Scientist: The target is UPF0147 protein MsAm2_02490 from Methanosarcinaceae archaeon Am2: MATDEYNETIAQCVMELDMIANDTSVPRNIRRSVTEIISILQNDNQELFLRATSGLSILSDVSSDPNLPMHTGTLIWSILGKLETIPPEV

The starting nanobody, numbered sequentially along its chain, is: QVQLVESGGGLVQAGGSLRLSCAASGRTFSRYGFAWFRQAPGKEREFVAAVTRLGIALYADSVKGRFTISRDNAKNTVFLQMNSLKPEDTAVYYCAALAEGGDPYNSELPEYWGQGTQVTVSS

The two are predicted to dock like this:
């Protein structure tokens, strides 16, 4: 698979994360964590796999938050699925 | 083609624990996410928990903090550890393999289902 396909995957994840970050019905701690994930995924100084796994680590904490709204859980599941497709050493 | 067989259900007193297992057979267990759903008599099948291919979990509000979903890719098995059980947890529990990109909360989307295991929590 081409690196451009994985860059598109990252871009799609960022779009979905941005929706969460701007949803005022989502608790502030979750929106803050999501904003951090966006920063990690957009760090062009790191390879795609490292960005994806770093983002997944924070997103795992978000997914277990007791205050996570169900509509946000659906988006988080989608983002998890996309990030998990990014392979090591692209 | 994934075949799923649940086990570990039974009768337990309120406050007790059970561990459900879902043995998967067929091609490439590691390519699927998995979920547990449950269905009480007269009610619709409802989401309990899901786990991604890499082991990240998502829970229904009613079970957060009490249930833990996990997977062991070496054993092709998905687990549901159920602690602090309540009578309202009484249901048939189903293991399901999730379609790529599908909404885990939607009981109509999973590609493959087990036959279920009964959990009964007495008060």
């Amino acid at each position: 698979m081409a690196t451009d396909e994985y860059n598109e995957t990252i871009a799609q994840c960022v779009m979905e994360l941005d929706m969460i970050a701007n949803d005022t019905s989502v608790p502030r701690n979750i929106r803050r964590s999501v904003t951090e994930i966006i920063s990690i995924l957009q760090n062009d100084n790191q390879e795609l796999f490292l960005r994806a796994t770093s983002g997944l680590s924070i997103l795992s904490d978000v997914s277990s938050d007791p205050n996570l709204p169900m509509h946000t859980g659906t988006l988080i599941w989608s983002i998890l699925g996309k990030l998990e497709t990014i392979p090591p050493e692209v | 083609q994934v075949q799923l067989v649940e086990s570990g259900g039974g009768l337990v007193q309120a406050g007790g624990s059970l561990r459900l297992s879902c043995a998967a057979s067929g091609r490439t267990f590691s390519r699927y996410g998995f979920a547990w759903f449950r269905q009480a008599p007269g009610k619709e099948r409802e989401f309990v928990a899901a786990v991604t291919r890499l082991g990240i979990a998502l829970y229904a509000d009613s079970v957060k903090g009490r249930f833990t979903i996990s997977r062991d890719n070496a054993k092709n098995t998905v687990f549901l550890q159920m602690n602090s059980l309540k009578p309202e947890d009484t249901a048939v529990y189903y293991c399901a393999a999730l379609a790529e990109g599908g909404d885990p909360y939607n009981s109509e989307l999973p590609e493959y289902w087990g036959q279920g295991t009964q959990v009964t929590v007495s008060s």

Colleague: All the structures and binding effects here are computed, not measured.

Scientist: Is A57->G, in the binder's CDR2, favourable or unfavourable for binding?

Colleague: Favourable, by prediction, so this candidate becomes the current lead. Glycine keeps the backbone hydrogen bond that alanine makes to target S63, and the binder's framework residue K64 gains packing against target P66. A more flexible backbone may let this stretch settle closer to the target.

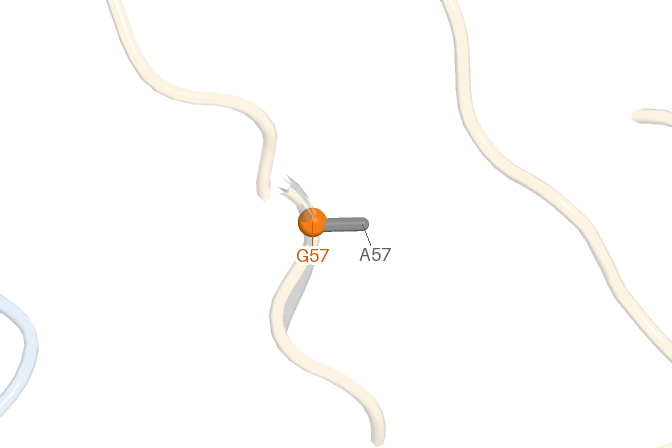
Close-up of A57->G, with no target residue near enough to draw; close-ups show old side chains in gray, new ones in orange and target residues in blue. Throughout, dashed lines are the polar contacts of just the one model drawn; the text goes by what most predictions agree on, which may be fewer bonds.

Scientist: Would you keep or drop a candidate with T52->V and L54->Y, both in CDR2?

Colleague: Drop it; predicted binding suffers badly. In the current lead, T52 rests against target W77, L80 and E84 and hydrogen-bonds to E84. L54 also lies against E84 and bonds to it through its backbone. The candidate has no reliable pose. Valine removes a hydroxyl and tyrosine adds bulk, but this pair cannot tell us which matters.

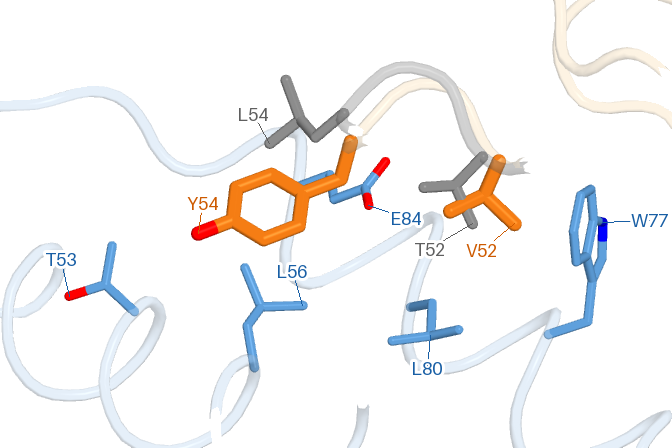
T52->V and L54->Y overlaid on the earlier design's pose, with target T53, L56, W77, L80 and E84.

Scientist: Does D103->N, in CDR3, strengthen the binder's hold on the target?

Colleague: No, predicted binding gets weaker. D103 sits against target T74 and hydrogen-bonds to it, whereas the asparagine candidate cannot be placed with confidence. Asparagine is similar in size but uncharged, and may be a poorer partner for threonine's hydroxyl in this version of the loop.

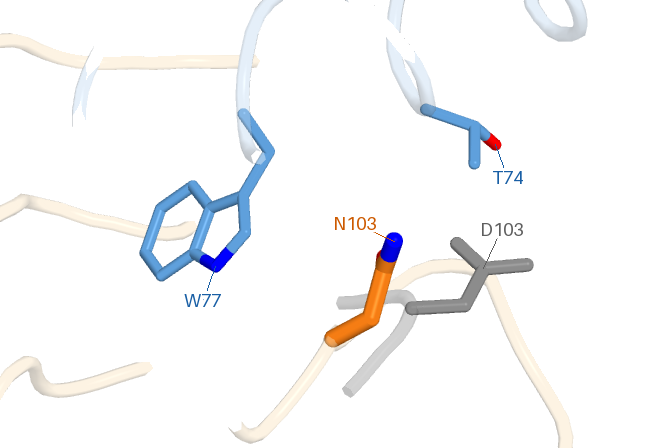
D103->N with target T74 and W77.

Scientist: Gain, loss or no change from D103->R?

Colleague: A large predicted loss. Again no dependable pose emerges. Arginine replaces a short hydrogen-bond acceptor with a long, positively charged donor, which probably fits poorly in the spot beside target T74.

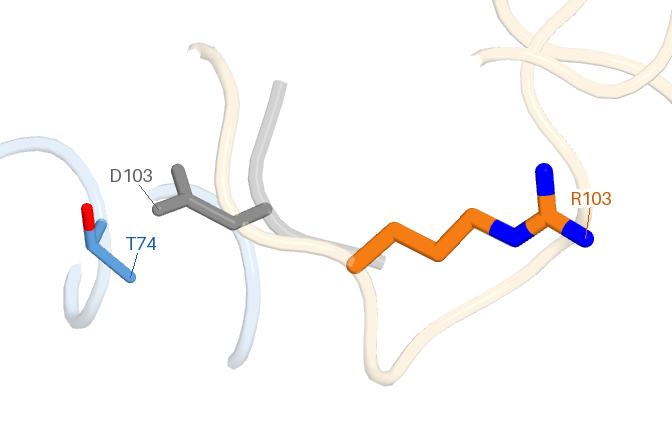
D103->R overlaid on the earlier design's pose, with target T74.

Scientist: Would L54->Y on its own hurt the binder's grip?

Colleague: Yes, it is expected to weaken binding greatly. Leucine's packing and backbone bond at target E84 give way to an uncertain pose, perhaps because the larger, rigid ring is hard to accommodate there. This mutation is enough to account for the earlier pair's result, so the effect of T52->V remains unknown.

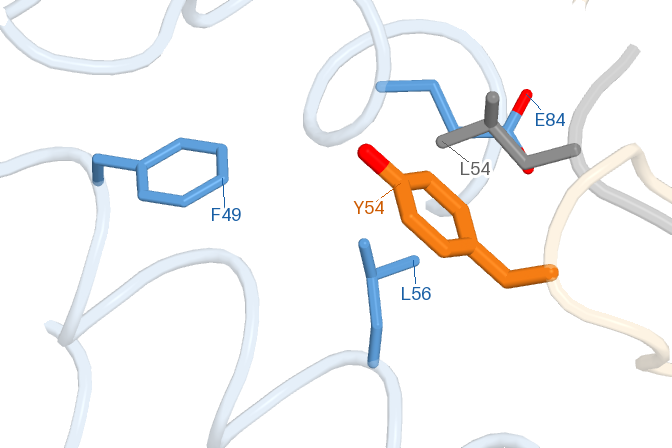
L54->Y with target F49, L56 and E84.

Scientist: Is Y105->Q, in CDR3, favourable or unfavourable?

Colleague: Strongly unfavourable in the predictions. The binder's Y105 lies across target M70, G73 and T74, and with glutamine the model finds no convincing arrangement. A glycine in a helix leaves a flat patch that suits an aromatic ring, and a flexible polar chain probably covers it poorly.

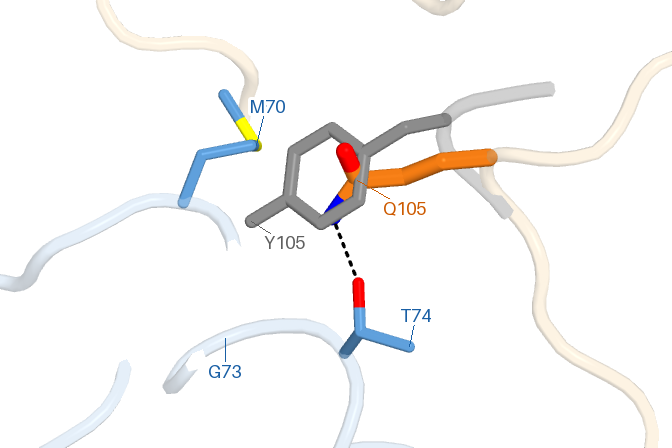
Y105->Q with target M70, G73 and T74.

Scientist: Would you keep or drop E100->M, also in CDR3?

Colleague: Keep it; predicted binding improves, and it becomes the current lead. The glutamate makes no lasting contact with the target, while methionine reaches target W77 and G81. A flexible, nonpolar chain can mould itself against tryptophan and the space above glycine, likely without the cost of stripping water from a charge.

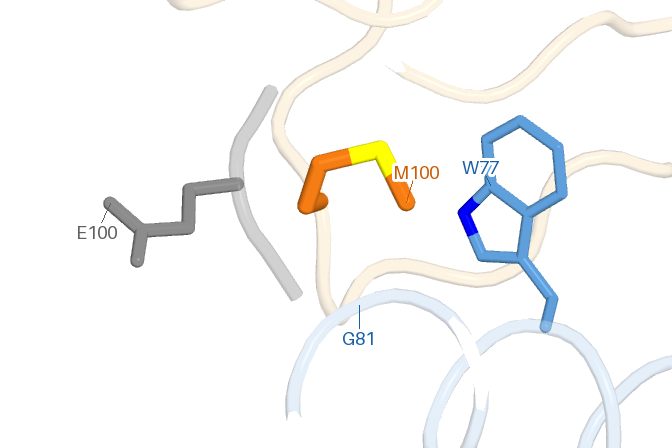
E100->M with target W77 and G81.

Scientist: Does T52->D strengthen the hold?

Colleague: No, computed binding gets much weaker. Aspartate still touches target W77, L80 and E84, but threonine's hydrogen bond to E84 is replaced by a negative charge next to a negative charge. The binder's R53 and L54 also lose their backbone bonds to E84, and binder I56 loses contact with target L56. Repulsion seems to unsettle this whole part of CDR2.

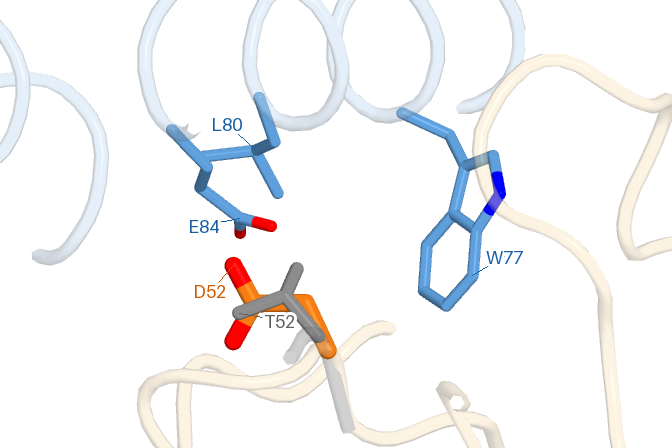
T52->D with target W77, L80 and E84.

Scientist: Gain, loss or no change from M100->Y?

Colleague: A loss, as modelled. Tyrosine keeps methionine's contact with target G81 but gives up the one with W77. The stiff ring apparently cannot bend to meet both, so shape seems to matter here as well as nonpolar character.

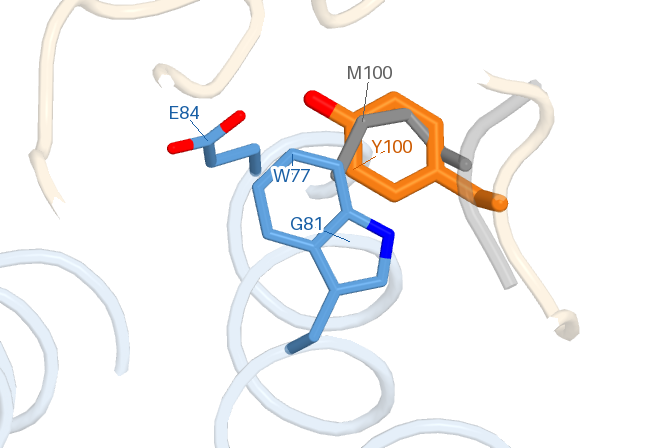
M100->Y with target W77, G81 and E84.

Scientist: Would L98->I together with A99->S, in CDR3, hurt the grip?

Colleague: No, the pair is predicted to improve it and becomes the current lead. Isoleucine lies against target W77, as leucine does. Position 99 goes from grazing W77 to making a backbone hydrogen bond with it, and binder M100 gains such a bond too. Because these involve the main chain, I infer a better-seated loop, though neither mutation can be credited alone.

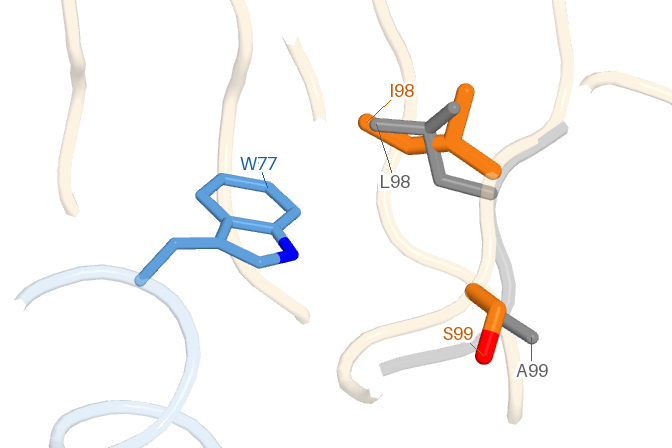
L98->I and A99->S with target W77.

Scientist: Is T52->S in CDR2, combined with G102->V in CDR3, favourable or unfavourable?

Colleague: Favourable, the predictions say, and both go into the current lead. Serine keeps the hydrogen bond to target E84 and the contact with L80, but no longer packs against W77 or E84. Position 102, which only brushes W77 as glycine, forms a backbone hydrogen bond to it as valine. Binder M100 also reaches target L80. Serine may free some room while valine steadies the loop, but their contributions cannot be separated.

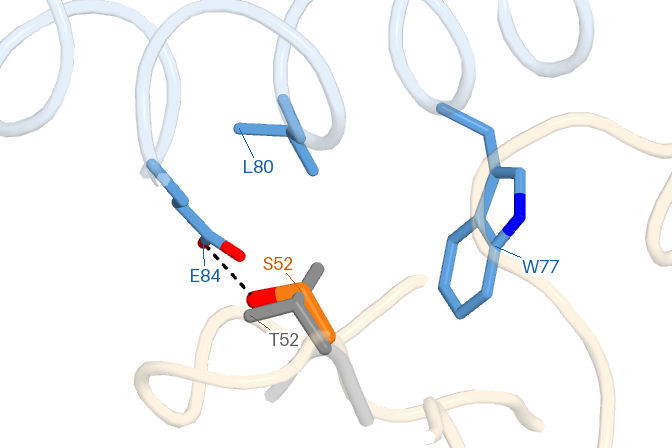
T52->S with target W77, L80 and E84.

Scientist: Would you keep or drop R53->W in CDR2 with Y105->H in CDR3?

Colleague: Drop it; binding is predicted to suffer severely. In the current lead, R53 bonds to target E84 through its own backbone and also bonds to E84's backbone, while Y105 covers target M70, G73 and T74. The candidate has no trustworthy pose. Histidine's smaller, more polar ring may cover that patch poorly, or tryptophan may disturb CDR2; either or both could be responsible.

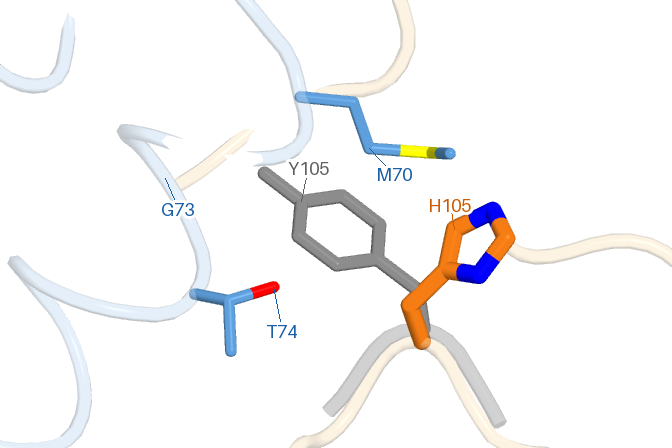
Y105->H overlaid on the earlier design's pose, with target M70, G73 and T74.

Scientist: Does D103->N strengthen the hold when made in the current lead?

Colleague: No, predicted binding stays roughly where it was, and the lead keeps aspartate. Asparagine remains against target T74, though the hydrogen bond is gone. The same mutation was costly earlier, so the additional CDR3 contacts around target W77 may now make that bond dispensable.

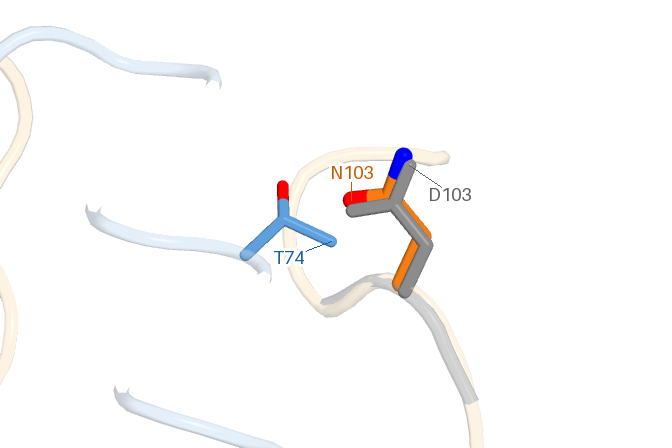
D103->N with target T74.

Scientist: Gain, loss or no change from S52->G?

Colleague: A large loss in computed binding. Serine's hydrogen bond to target E84 and its packing against L80 disappear, leaving glycine only skimming W77 and E84. Binder L54 loses its backbone bond to E84 as well. Taken with the threonine and aspartate results, this suggests that a small, neutral hydroxyl side chain anchors CDR2 to the target's acid.

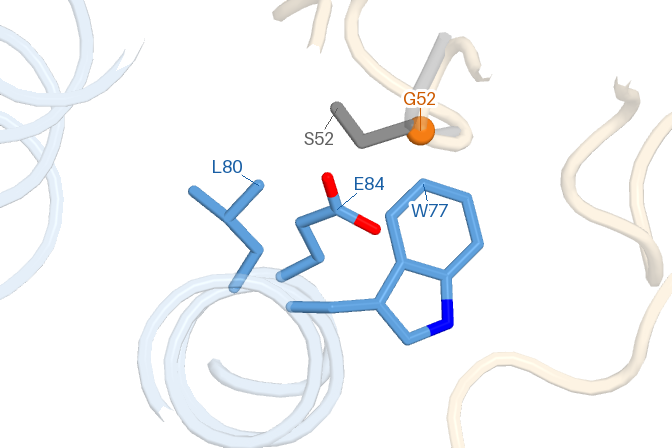
S52->G with target W77, L80 and E84.

Scientist: Would R53->L with E111->A, in CDR3, hurt the grip?

Colleague: No, binding is expected to hold steady, and the current lead stays as it is. Leucine retains the bond from the binder's backbone to target E84, losing only arginine's bond to E84's backbone. Position 111 makes no persistent target contact as either residue. The main chain at position 53 appears to matter more than its positive charge.

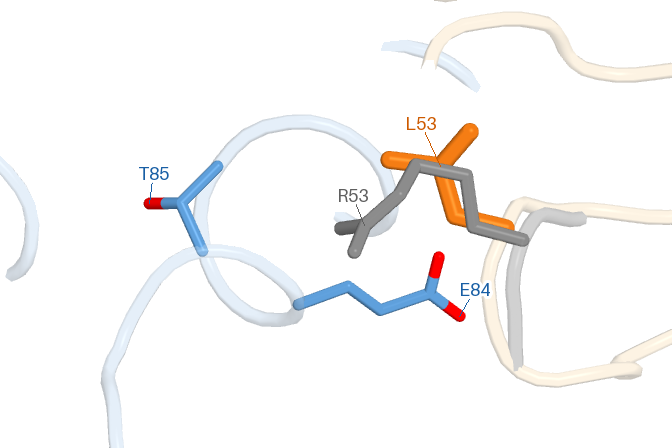
R53->L with target E84 and T85.

Scientist: Is R53->L paired with D103->N favourable or unfavourable?

Colleague: Neither; it looks neutral in the predictions and is not carried forward. Leucine again keeps its backbone bond to target E84, and asparagine still rests on target T74. The hydrogen bonds to E84's backbone and to T74 are both missing, so the remaining interface seems able to do without them.

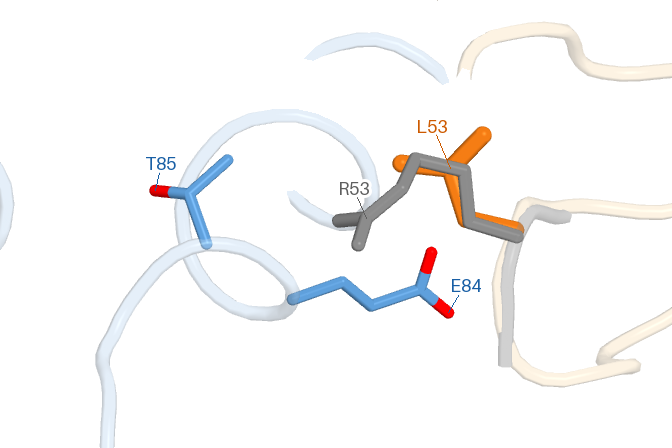
R53->L with target E84 and T85.

Scientist: Would you keep or drop Y105->I?

Colleague: Drop it; modelled binding falls sharply. Isoleucine touches target M70 and T74 but misses G73, and binder D103 loses its hydrogen bond to T74. Since that bond looks dispensable in this lead, the likelier cause is poorer coverage of the flat patch. Neither polar glutamine nor branched, nonpolar isoleucine stands in for tyrosine's broad ring.

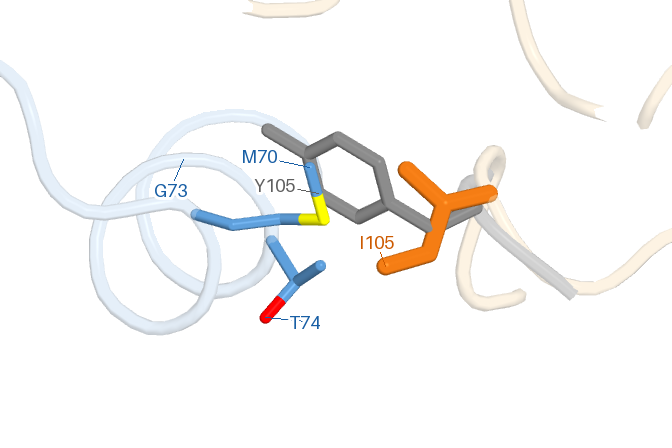
Y105->I with target M70, G73 and T74.

Scientist: Does F34->Y, in CDR1, with D103->N strengthen the hold?

Colleague: No, predicted binding is about the same, so the current lead stands. Position 34 scarcely meets target W77 with either ring, and the added hydroxyl finds no target partner. Asparagine once more lies against target T74 without aspartate's hydrogen bond.

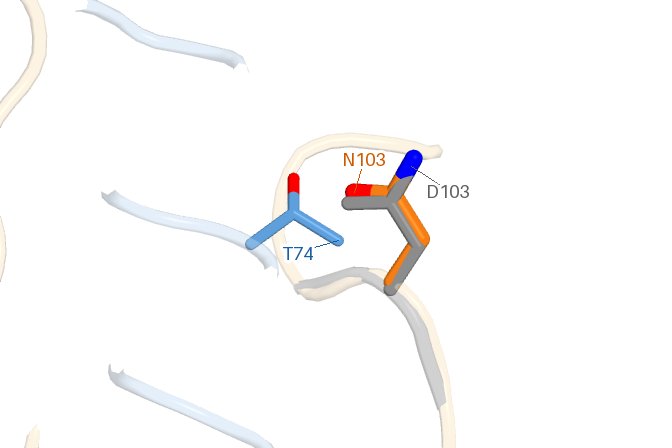
D103->N with target T74.

Scientist: Which design comes out best overall?

Colleague: The current lead, carrying T52->S, A57->G, L98->I, A99->S, E100->M and G102->V. Its predicted binding is far better than the starting design's, and its interface is modelled with confidence. Its sequence is: QVQLVESGGGLVQAGGSLRLSCAASGRTFSRYGFAWFRQAPGKEREFVAAVSRLGIGLYADSVKGRFTISRDNAKNTVFLQMNSLKPEDTAVYYCAAISMGVDPYNSELPEYWGQGTQVTVSS

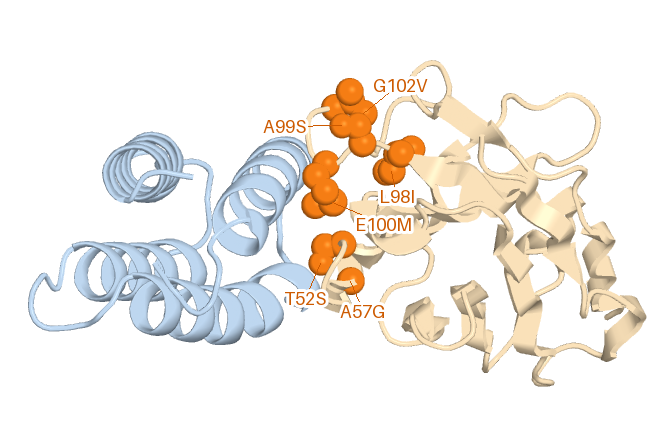
The whole final complex, with the target in pale blue, the binder in pale orange and side chains that differ from the start as orange spheres.

Scientist: What does this target want from a binder?

Colleague: The predictions favour surrounding target W77, on a mostly helical surface. Binder A50, L58, I98, M100 and P104 pack against it, while the backbones of S99 and V102 supply hydrogen bonds. At position 100, flexible methionine, which also reaches target L80 and G81, does better than glutamate or tyrosine.

At target E84, they favour serine or threonine at binder position 52, supported by backbone bonds from positions 53 and 54. Position 53 tolerates arginine or leucine, and position 54 prefers leucine to tyrosine. Further along, binder I56 covers target L56, S60 and L80, glycine at 57 bonds to target S63, and binder K64 meets the target loop at D65, P66 and L68.

Over target M70, G73 and T74, they favour tyrosine at binder position 105, with aspartate nearby at 103. Asparagine serves there only in the later lead.

The changes to avoid, according to the predictions, are a negative charge or glycine at binder position 52, tyrosine at 54 or 100, arginine at 103, and trading the ring at 105 for glutamine or isoleucine.